Q: The target is the N-terminal Rossmann domain of Bacillus anthracis ketol-acid reductoisomerase (NADP(+)) 2: MKTYYEQDANVGLLQGKTVAVIGYGSQGHAQAQNLRDSGVEVVVGVRPGKSFEVAKADGFEVMSVSEAVRTAQVVQMLLPDEQQAHVYKAEVEENLREGQMLLFSHGFNIHFGQINPPSYVDVAMVAPKSPGHLVRRVFQEGNGVPALVAVHQDATGTALHVALAYAKGVGCTRAGVIET

The starting design is a 93-residue minibinder: GATPEEIEIMQEVLKAMAGKPELAEEIEGLQIELDNGAPKSFLKLLKYLIEDLEEHPDEYKKELKELKKHGAKLEKVLKKNRKEAAANGEEDN

This is the structural model for those sequences.
């Protein structure tokens, strides 16, 4: 079991690339803001409604899930578990391109086959192990919460490095990112 | 890494939280720091958690009492071990 820290990750791998945060609940709110504060270009993909308005008020570029996937190199799925498979099939799968990374914060849908991404994308998990408000608060104070990282599919040969860059952008390499 | 005494204290923290399933993510985060043998990082995260739970003190009265006790003990042990490591020329994590 290997743990990665600040020196093991390079947030610069995300420079000039867009990260889409899909969903703007407590994790989406925290991860999007931490990434933006780390200098990463972030768009938020949500349907019209309260999450759309909150993300827009927080100063993000907000768009449909489909458009966010088309725009981004890295797509982090932060919807409630009961919605993820449906939204994936309706708005994500057909918009995936060769070489993109699809991230999850939970492995359930991948593990049980409810989401089956095409072979031409990277698939990984980056899962901060604290509630979203702590993910945000701890980051703002110069620290980080620990996270799990896992590579399920490595189409590009760079999936772990990109996943670690994401985890660093969220602040998790400050505390430790455990590869599972 | 962590000394056996530090590990024991960190384990007692996790036991004190086990009765609150809504704290599962917090428990997992602290378990990660224990598994890494990182008692300083564990203590930092624990202090943030205590602050969070103090916003609901009636709900977590028992847990807060135990967490504060074990946190103070861990901090004291870490301070002692840092002094001993510095005197011996050893690095401390």
């Amino acid at each position: 079991m290997k743990t990665y820290y600040e020196q093991d990750a390079n947030v610069g791998l995300l420079q000039g690339k867009t990260v889409a945060v899909i969903g703007y609940g407590s994790q989406g709110h925290a991860q999007a803001q931490n990434l933006r504060d780390s200098g990463v270009e972030v768009v938020v993909g949500v349907r019209p409604g309260k999450s759309f308005e909150v993300a827009k008020a927080d100063g993000f570029e907000v768009m449909s899930v489909s458009e966010a996937v088309r725009t981004a190199q890295v797509v982090q799925m932060l919807l409630p578990d009961e919605q993820q498979a449906h939204v994936y099939k309706a708005e994500v799968e057909e918009n995936l391109r060769e070489g993109q990374m699809l991230l999850f914060s939970h492995g359930f849908n991948i593990h049980f086959g409810q989401i089956n991404p095409p072979s031409y994308v990277d698939v990984a998990m980056v899962a901060p192990k604290s509630p979203g408000h702590l993910v945000r608060r701890v980051f703002q104070e110069g620290n980080g919460v620990p996270a799990l990282v896992a590579v399920h599919q490595d189409a590009t040969g760079t999936a772990l490095h990109v996943a670690l860059a994401y985890a660093k952008g969220v602040g998790c390499t400050r505390a430790g990112v455990i590869e599972t | 890494g962590a000394t056996p005494e530090e590990i024991e204290i960190m384990q007692e923290v996790l036991k004190a939280m086990a009765g609150k399933p809504e704290l599962a993510e917090e428990i997992e985060g602290l378990q990660i720091e224990l598994d890494n043998g990182a008692p300083k990082s564990f203590l930092k995260l624990l202090k943030y958690l205590i602050e969070d739970l103090e916003e609901h003190p009636d709900e977590y009265k028992k847990e807060l009492k135990e967490l504060k006790k074990h946190g103070a003990k861990l901090e004291k042990v870490l301070k002692k071990n840092r002094k001993e490591a510095a005197a011996n020329g050893e690095e401390d994590n």

How does it sit on the target?

A: It has no placement that can be trusted. All structures and binding outcomes here are computed rather than measured. Each candidate is made from, and compared with, the baseline, meaning the best design so far.

Q: Give me a call on N36I, in the binder's helix 2: keep, cut, or indifferent?

A: Keep; predicted binding improves. The binder now has a defined position, with its Ile36 against the target's strand residues Thr3 and Ile178. A branched hydrocarbon probably suits that patch better than a polar amide. This becomes the baseline.

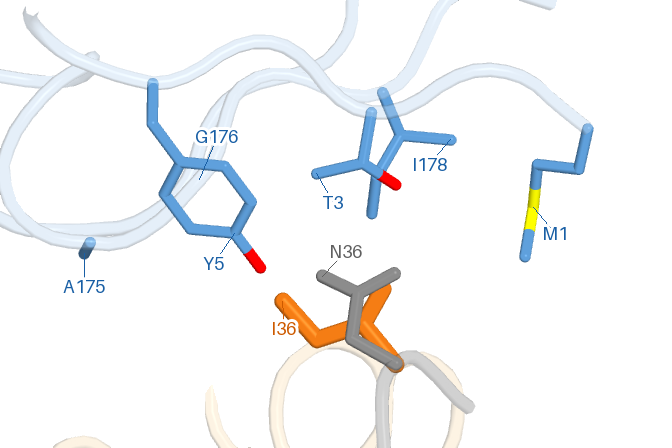
N36I near target Thr3 and Ile178, with the old side chain gray, the new one orange and target residues blue. Throughout, dashed lines are the polar contacts of just the one model drawn; the text counts only contacts that most of the models share.

Q: Does G29D, also in helix 2, favour binding or disfavour it?

A: It strongly disfavours it in the prediction. The binder's Gly29 just grazes target Lys129 and Pro146, and with aspartate no reliable placement remains. There may be too little room for a charged side chain, so glycine stays.

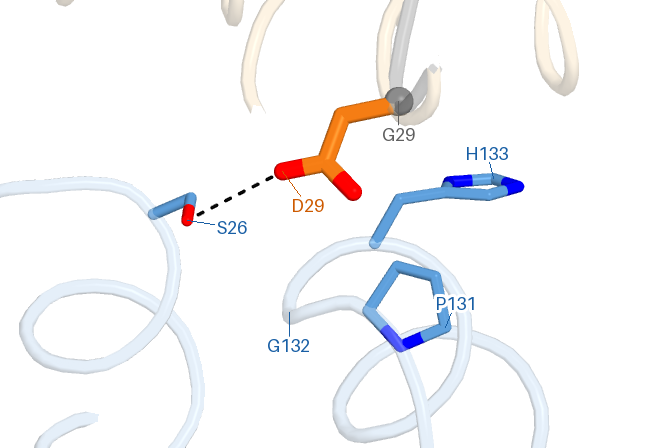
G29D, with the old binder laid onto the new pose, near target Ser26, Pro131, Gly132 and His133.

Q: Does E28D, next door, make a better or a worse binder?

A: A worse one, as modelled. Either acid lies against target Lys129 and forms a salt bridge with it. Elsewhere, binder Tyr48 gains packing with target Asn143, but other contacts go, including binder Ile32 with target Leu148 and binder Glu33 with target Pro146. The shorter acid may shift the helix to hold its bridge.

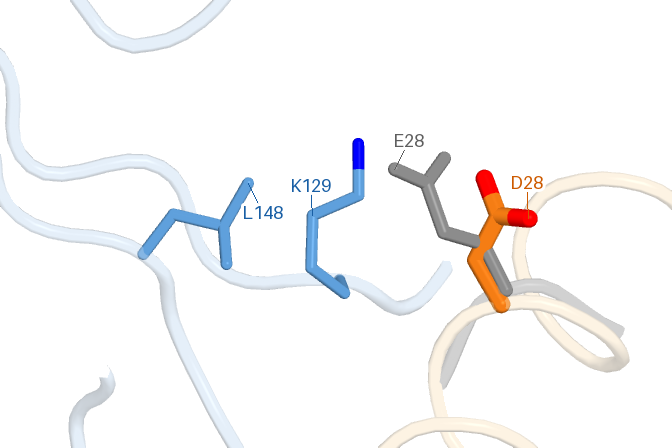
E28D beside target Lys129 and Leu148.

Q: Will the target be bound less tightly after E51Y, in helix 3?

A: Yes, far less tightly, by prediction. Binder Glu51 forms a salt bridge with target Arg137, whereas the tyrosine candidate cannot be placed with confidence. Losing the charge pair is a plausible cause.

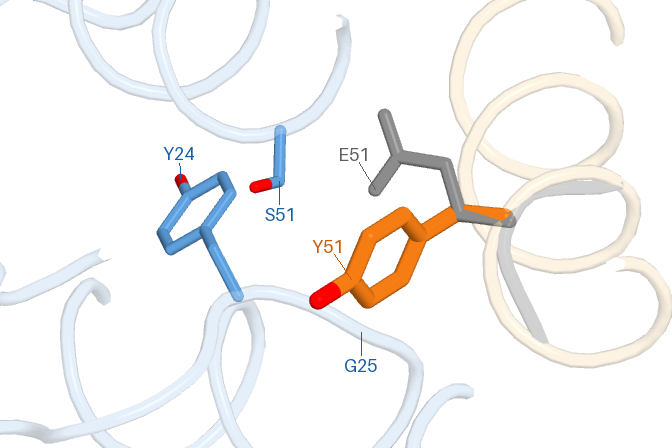
E51Y, with the old binder laid onto the new pose, near target Tyr24, Gly25 and Ser51.

Q: Y48L, in helix 3: keep or toss, binding-wise?

A: Toss; computed binding worsens sharply. Binder Tyr48 rests on the target's helical Arg137, Val138 and Glu141, and hydrogen bonds to its Glu141 and Asn143. Leucine offers neither the broad ring nor the hydroxyl, which may be why the placement becomes uncertain.

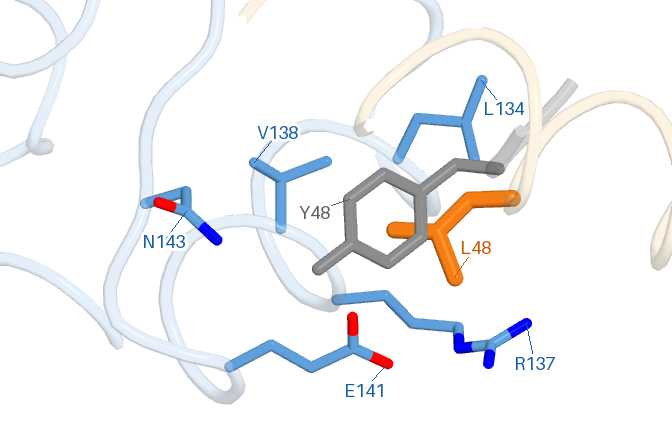
Y48L among target Leu134, Arg137, Val138, Glu141 and Asn143.

Q: What is your call on K44I with L49Y, both in helix 3: keep, cut, or indifferent?

A: Keep; predicted binding improves greatly. Binder position 44 trades a hydrogen bond to target Asn143 for packing against it. Binder Leu49 has no consistent partner, but Tyr49 hydrogen bonds to target Ser130 and leans on target Leu134. Binder Leu45 also gains contact with target Pro146, while binder Glu51 loses its packing with target Arg137. Tyrosine's reach looks useful, though the credit cannot be divided. Both edits join N36I in the baseline.

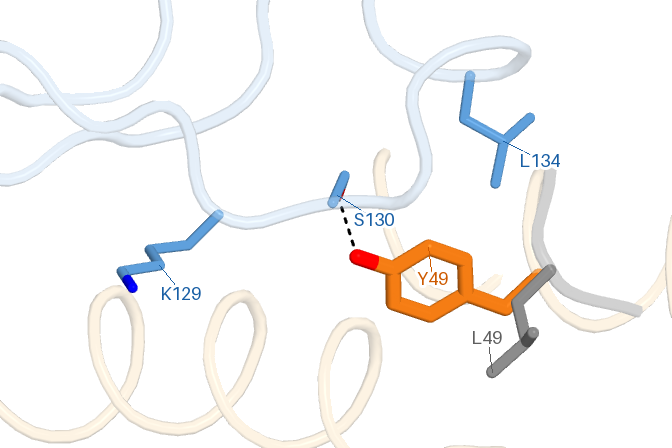
L49Y beside target Lys129, Ser130 and Leu134.

Q: Do E25M in helix 2 and D52Y in helix 3 together favour binding or disfavour it?

A: They are predicted to disfavour it. Binder Met25 keeps glutamate's contacts with the target's Ser130 and Pro131 and adds its Lys129. Binder Asp52 hydrogen bonds to target His133, touches target Leu134 and forms a salt bridge with target Arg137; tyrosine retains only packing against the histidine. Those losses probably outweigh the gain, though neither edit is tested alone.

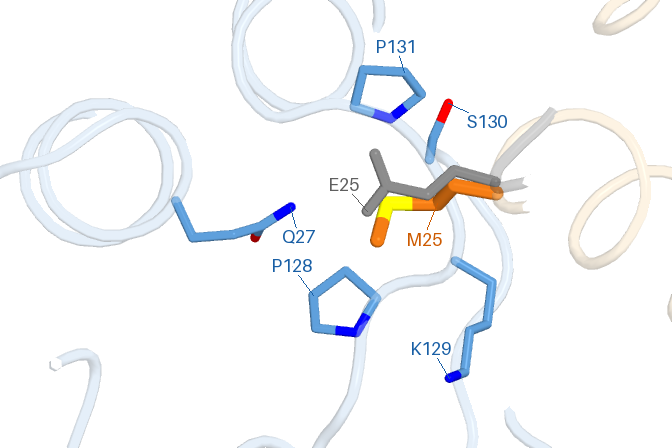
E25M near target Lys129, Ser130 and Pro131.

Q: Is the binder better or worse with L45N, in helix 3?

A: Worse, as computed. Binder Leu45 sits against target Pro146, while asparagine instead hydrogen bonds to the backbone of target Gly144. That bond apparently fails to repay the lost nonpolar contact and the cost of taking an amide out of water.

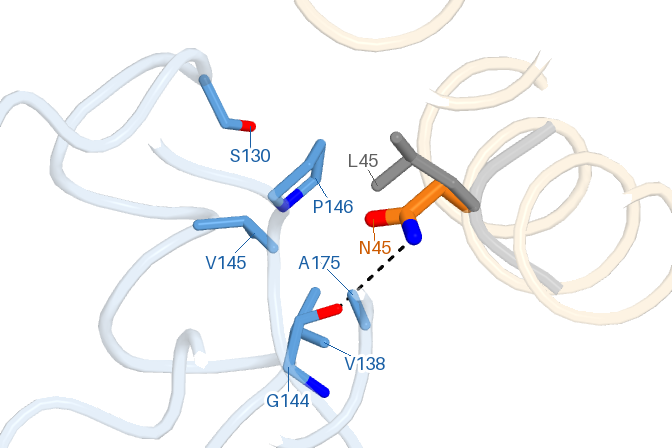
L45N near target Gly144, Val145 and Pro146.

Q: Will the target be held less tightly after Y49H?

A: Yes, a looser hold is expected. Binder Tyr49 bonds to target Ser130 and presses on target Leu134, but histidine only brushes them. Binder Tyr48 picks up contact with that leucine, seemingly too little to make up for the shorter reach.

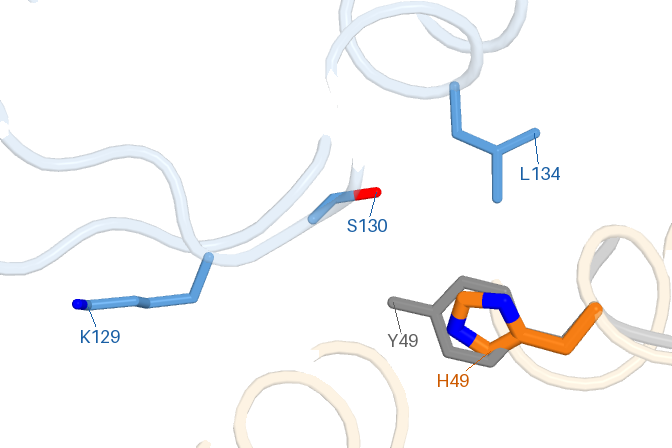
Y49H beside target Lys129, Ser130 and Leu134.

Q: L45G with Y49L: keep or toss?

A: Toss; modelled binding is far worse, with no dependable placement. The edits remove the side chains that meet target Pro146, Ser130 and Leu134, and glycine may also loosen helix 3. An earlier baseline holds its position with Leu49, which casts suspicion on the glycine without isolating it.

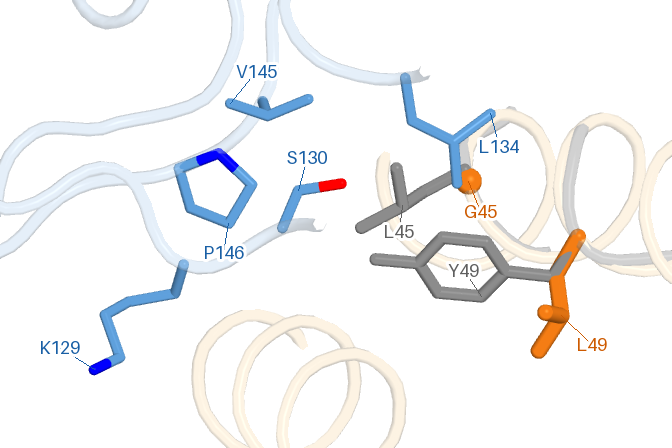
Y49L and L45G near target Ser130, Leu134 and Pro146.

Q: Give me a call on A38I, in a binder loop: keep, cut, or indifferent?

A: Cut; predicted binding falls steeply. Binder Ala38 hardly reaches target Tyr5, whereas isoleucine rests against it, and binder Ile36 gains contact with target Tyr5 and Gly176. These added contacts do not explain the decline.

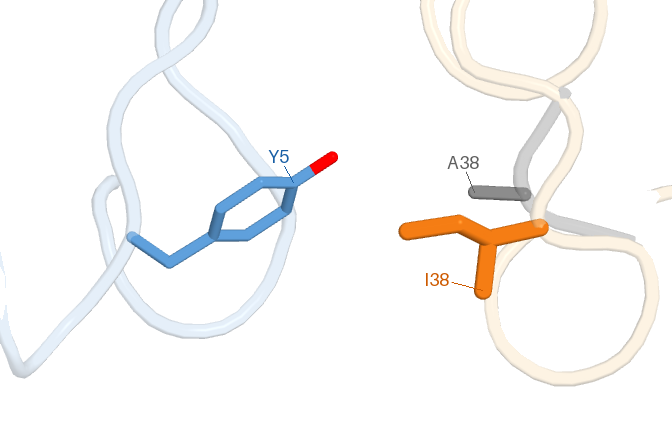
A38I beside target Tyr5.

Q: Do E33V in helix 2 and S41V in helix 3 favour binding or disfavour it?

A: Together they disfavour it, by prediction. Binder Glu33 touches target Pro146 and Ala175, while Val33 keeps only the proline. Binder Val41 meets that alanine more fully than serine does. Despite some gains elsewhere, binder Leu45 moves from target Pro146 to Val138, binder Glu28 loses packing with target Lys129, and binder Tyr49 loses its bond to target Ser130. Valine suits helices poorly, so the pair may disturb the fit.

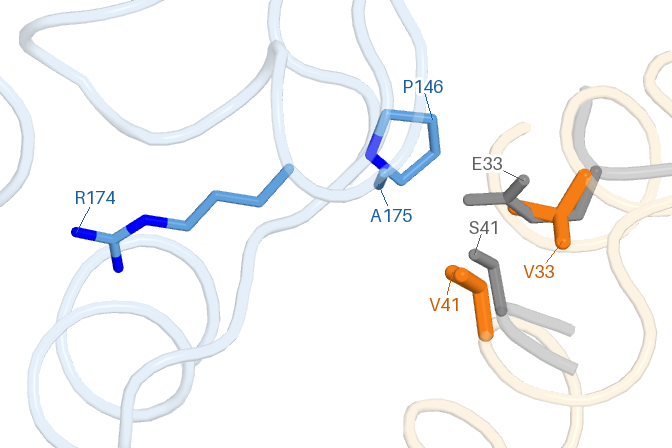
E33V and S41V near target Pro146, Arg174 and Ala175.

Q: Does E33L give a better or a worse binder?

A: A slightly better one, as modelled. Like glutamate, binder Leu33 lies against target Pro146 and Ala175. Both are nonpolar, so an uncharged side chain long enough to span them may fit a little better. The edit enters the baseline.

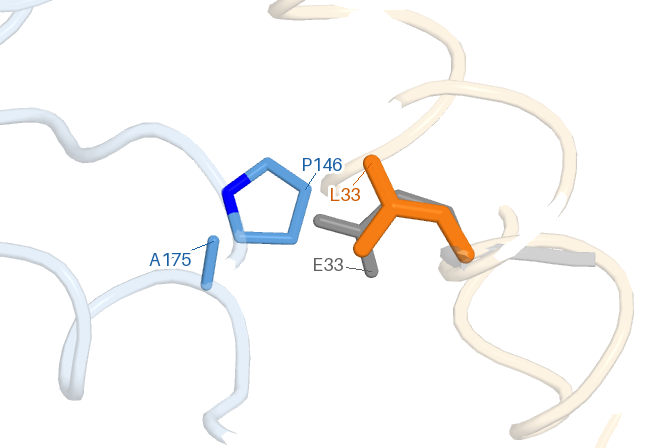
E33L beside target Pro146 and Ala175.

Q: Will the target be bound less tightly after E26Y in helix 2 and I44F in helix 3?

A: Yes, less tightly, the prediction says. Binder Tyr26 keeps glutamate's contact with target Pro131 and adds target Leu134, while binder Phe44 meets target Asn143 as isoleucine does. Binder Gly29 gains a backbone hydrogen bond with target Lys129, and binder Glu55 a salt bridge with target Arg137. However, binder Glu25, Leu33 and Ile36 lose target Ser130, Ala175 and Thr3, respectively. The larger rings may shift the binder, but neither can be blamed alone.

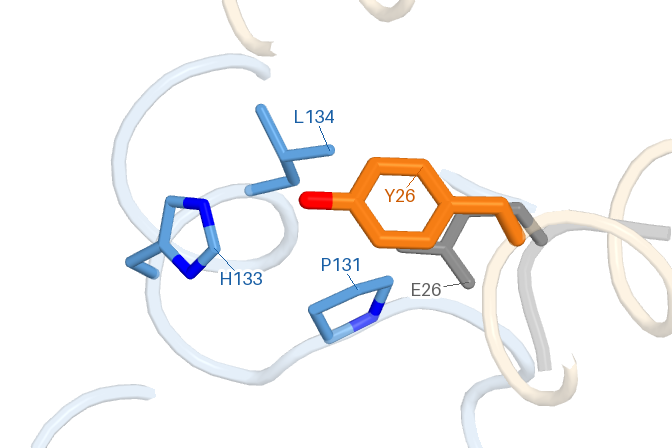
E26Y near target Pro131, His133 and Leu134.

Q: Which design is best overall?

A: The one carrying E33L, N36I, K44I and L49Y, which has a confidently modelled interface and is predicted to bind far better than the start: GATPEEIEIMQEVLKAMAGKPELAEEIEGLQILLDIGAPKSFLILLKYYIEDLEEHPDEYKKELKELKKHGAKLEKVLKKNRKEAAANGEEDN

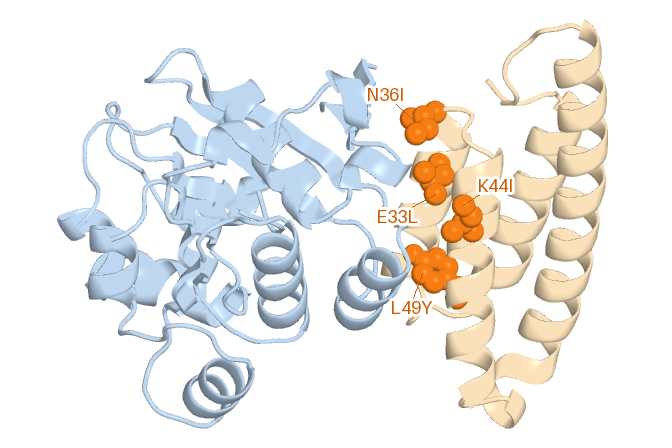
The whole complex, with the target pale blue, the binder pale orange and the side chains from E33L, N36I, K44I and L49Y as orange spheres.

Q: What does this target want from a binder?

A: The predictions favour two helices that combine nonpolar packing with well-placed polar groups. Aliphatic side chains at binder positions 32, 33, 36 and 45 cover the target's Thr3, Pro146, Leu148, Ala175 and Ile178, and binder Ile44 rests on target Asn143. Tyrosines at binder positions 48 and 49 pack around target Leu134 while hydrogen bonding to target Glu141, Asn143 and Ser130. The binder's Glu28, Glu51 and Asp52 supply acids for the target's Lys129, Arg137 and His133, respectively.

The predictions argue against shortening binder Glu28, replacing those tyrosines or acids, making position 45 polar, putting aspartate at Gly29 or enlarging Ala38 to isoleucine. Extra contacts alone are no assurance of better predicted binding.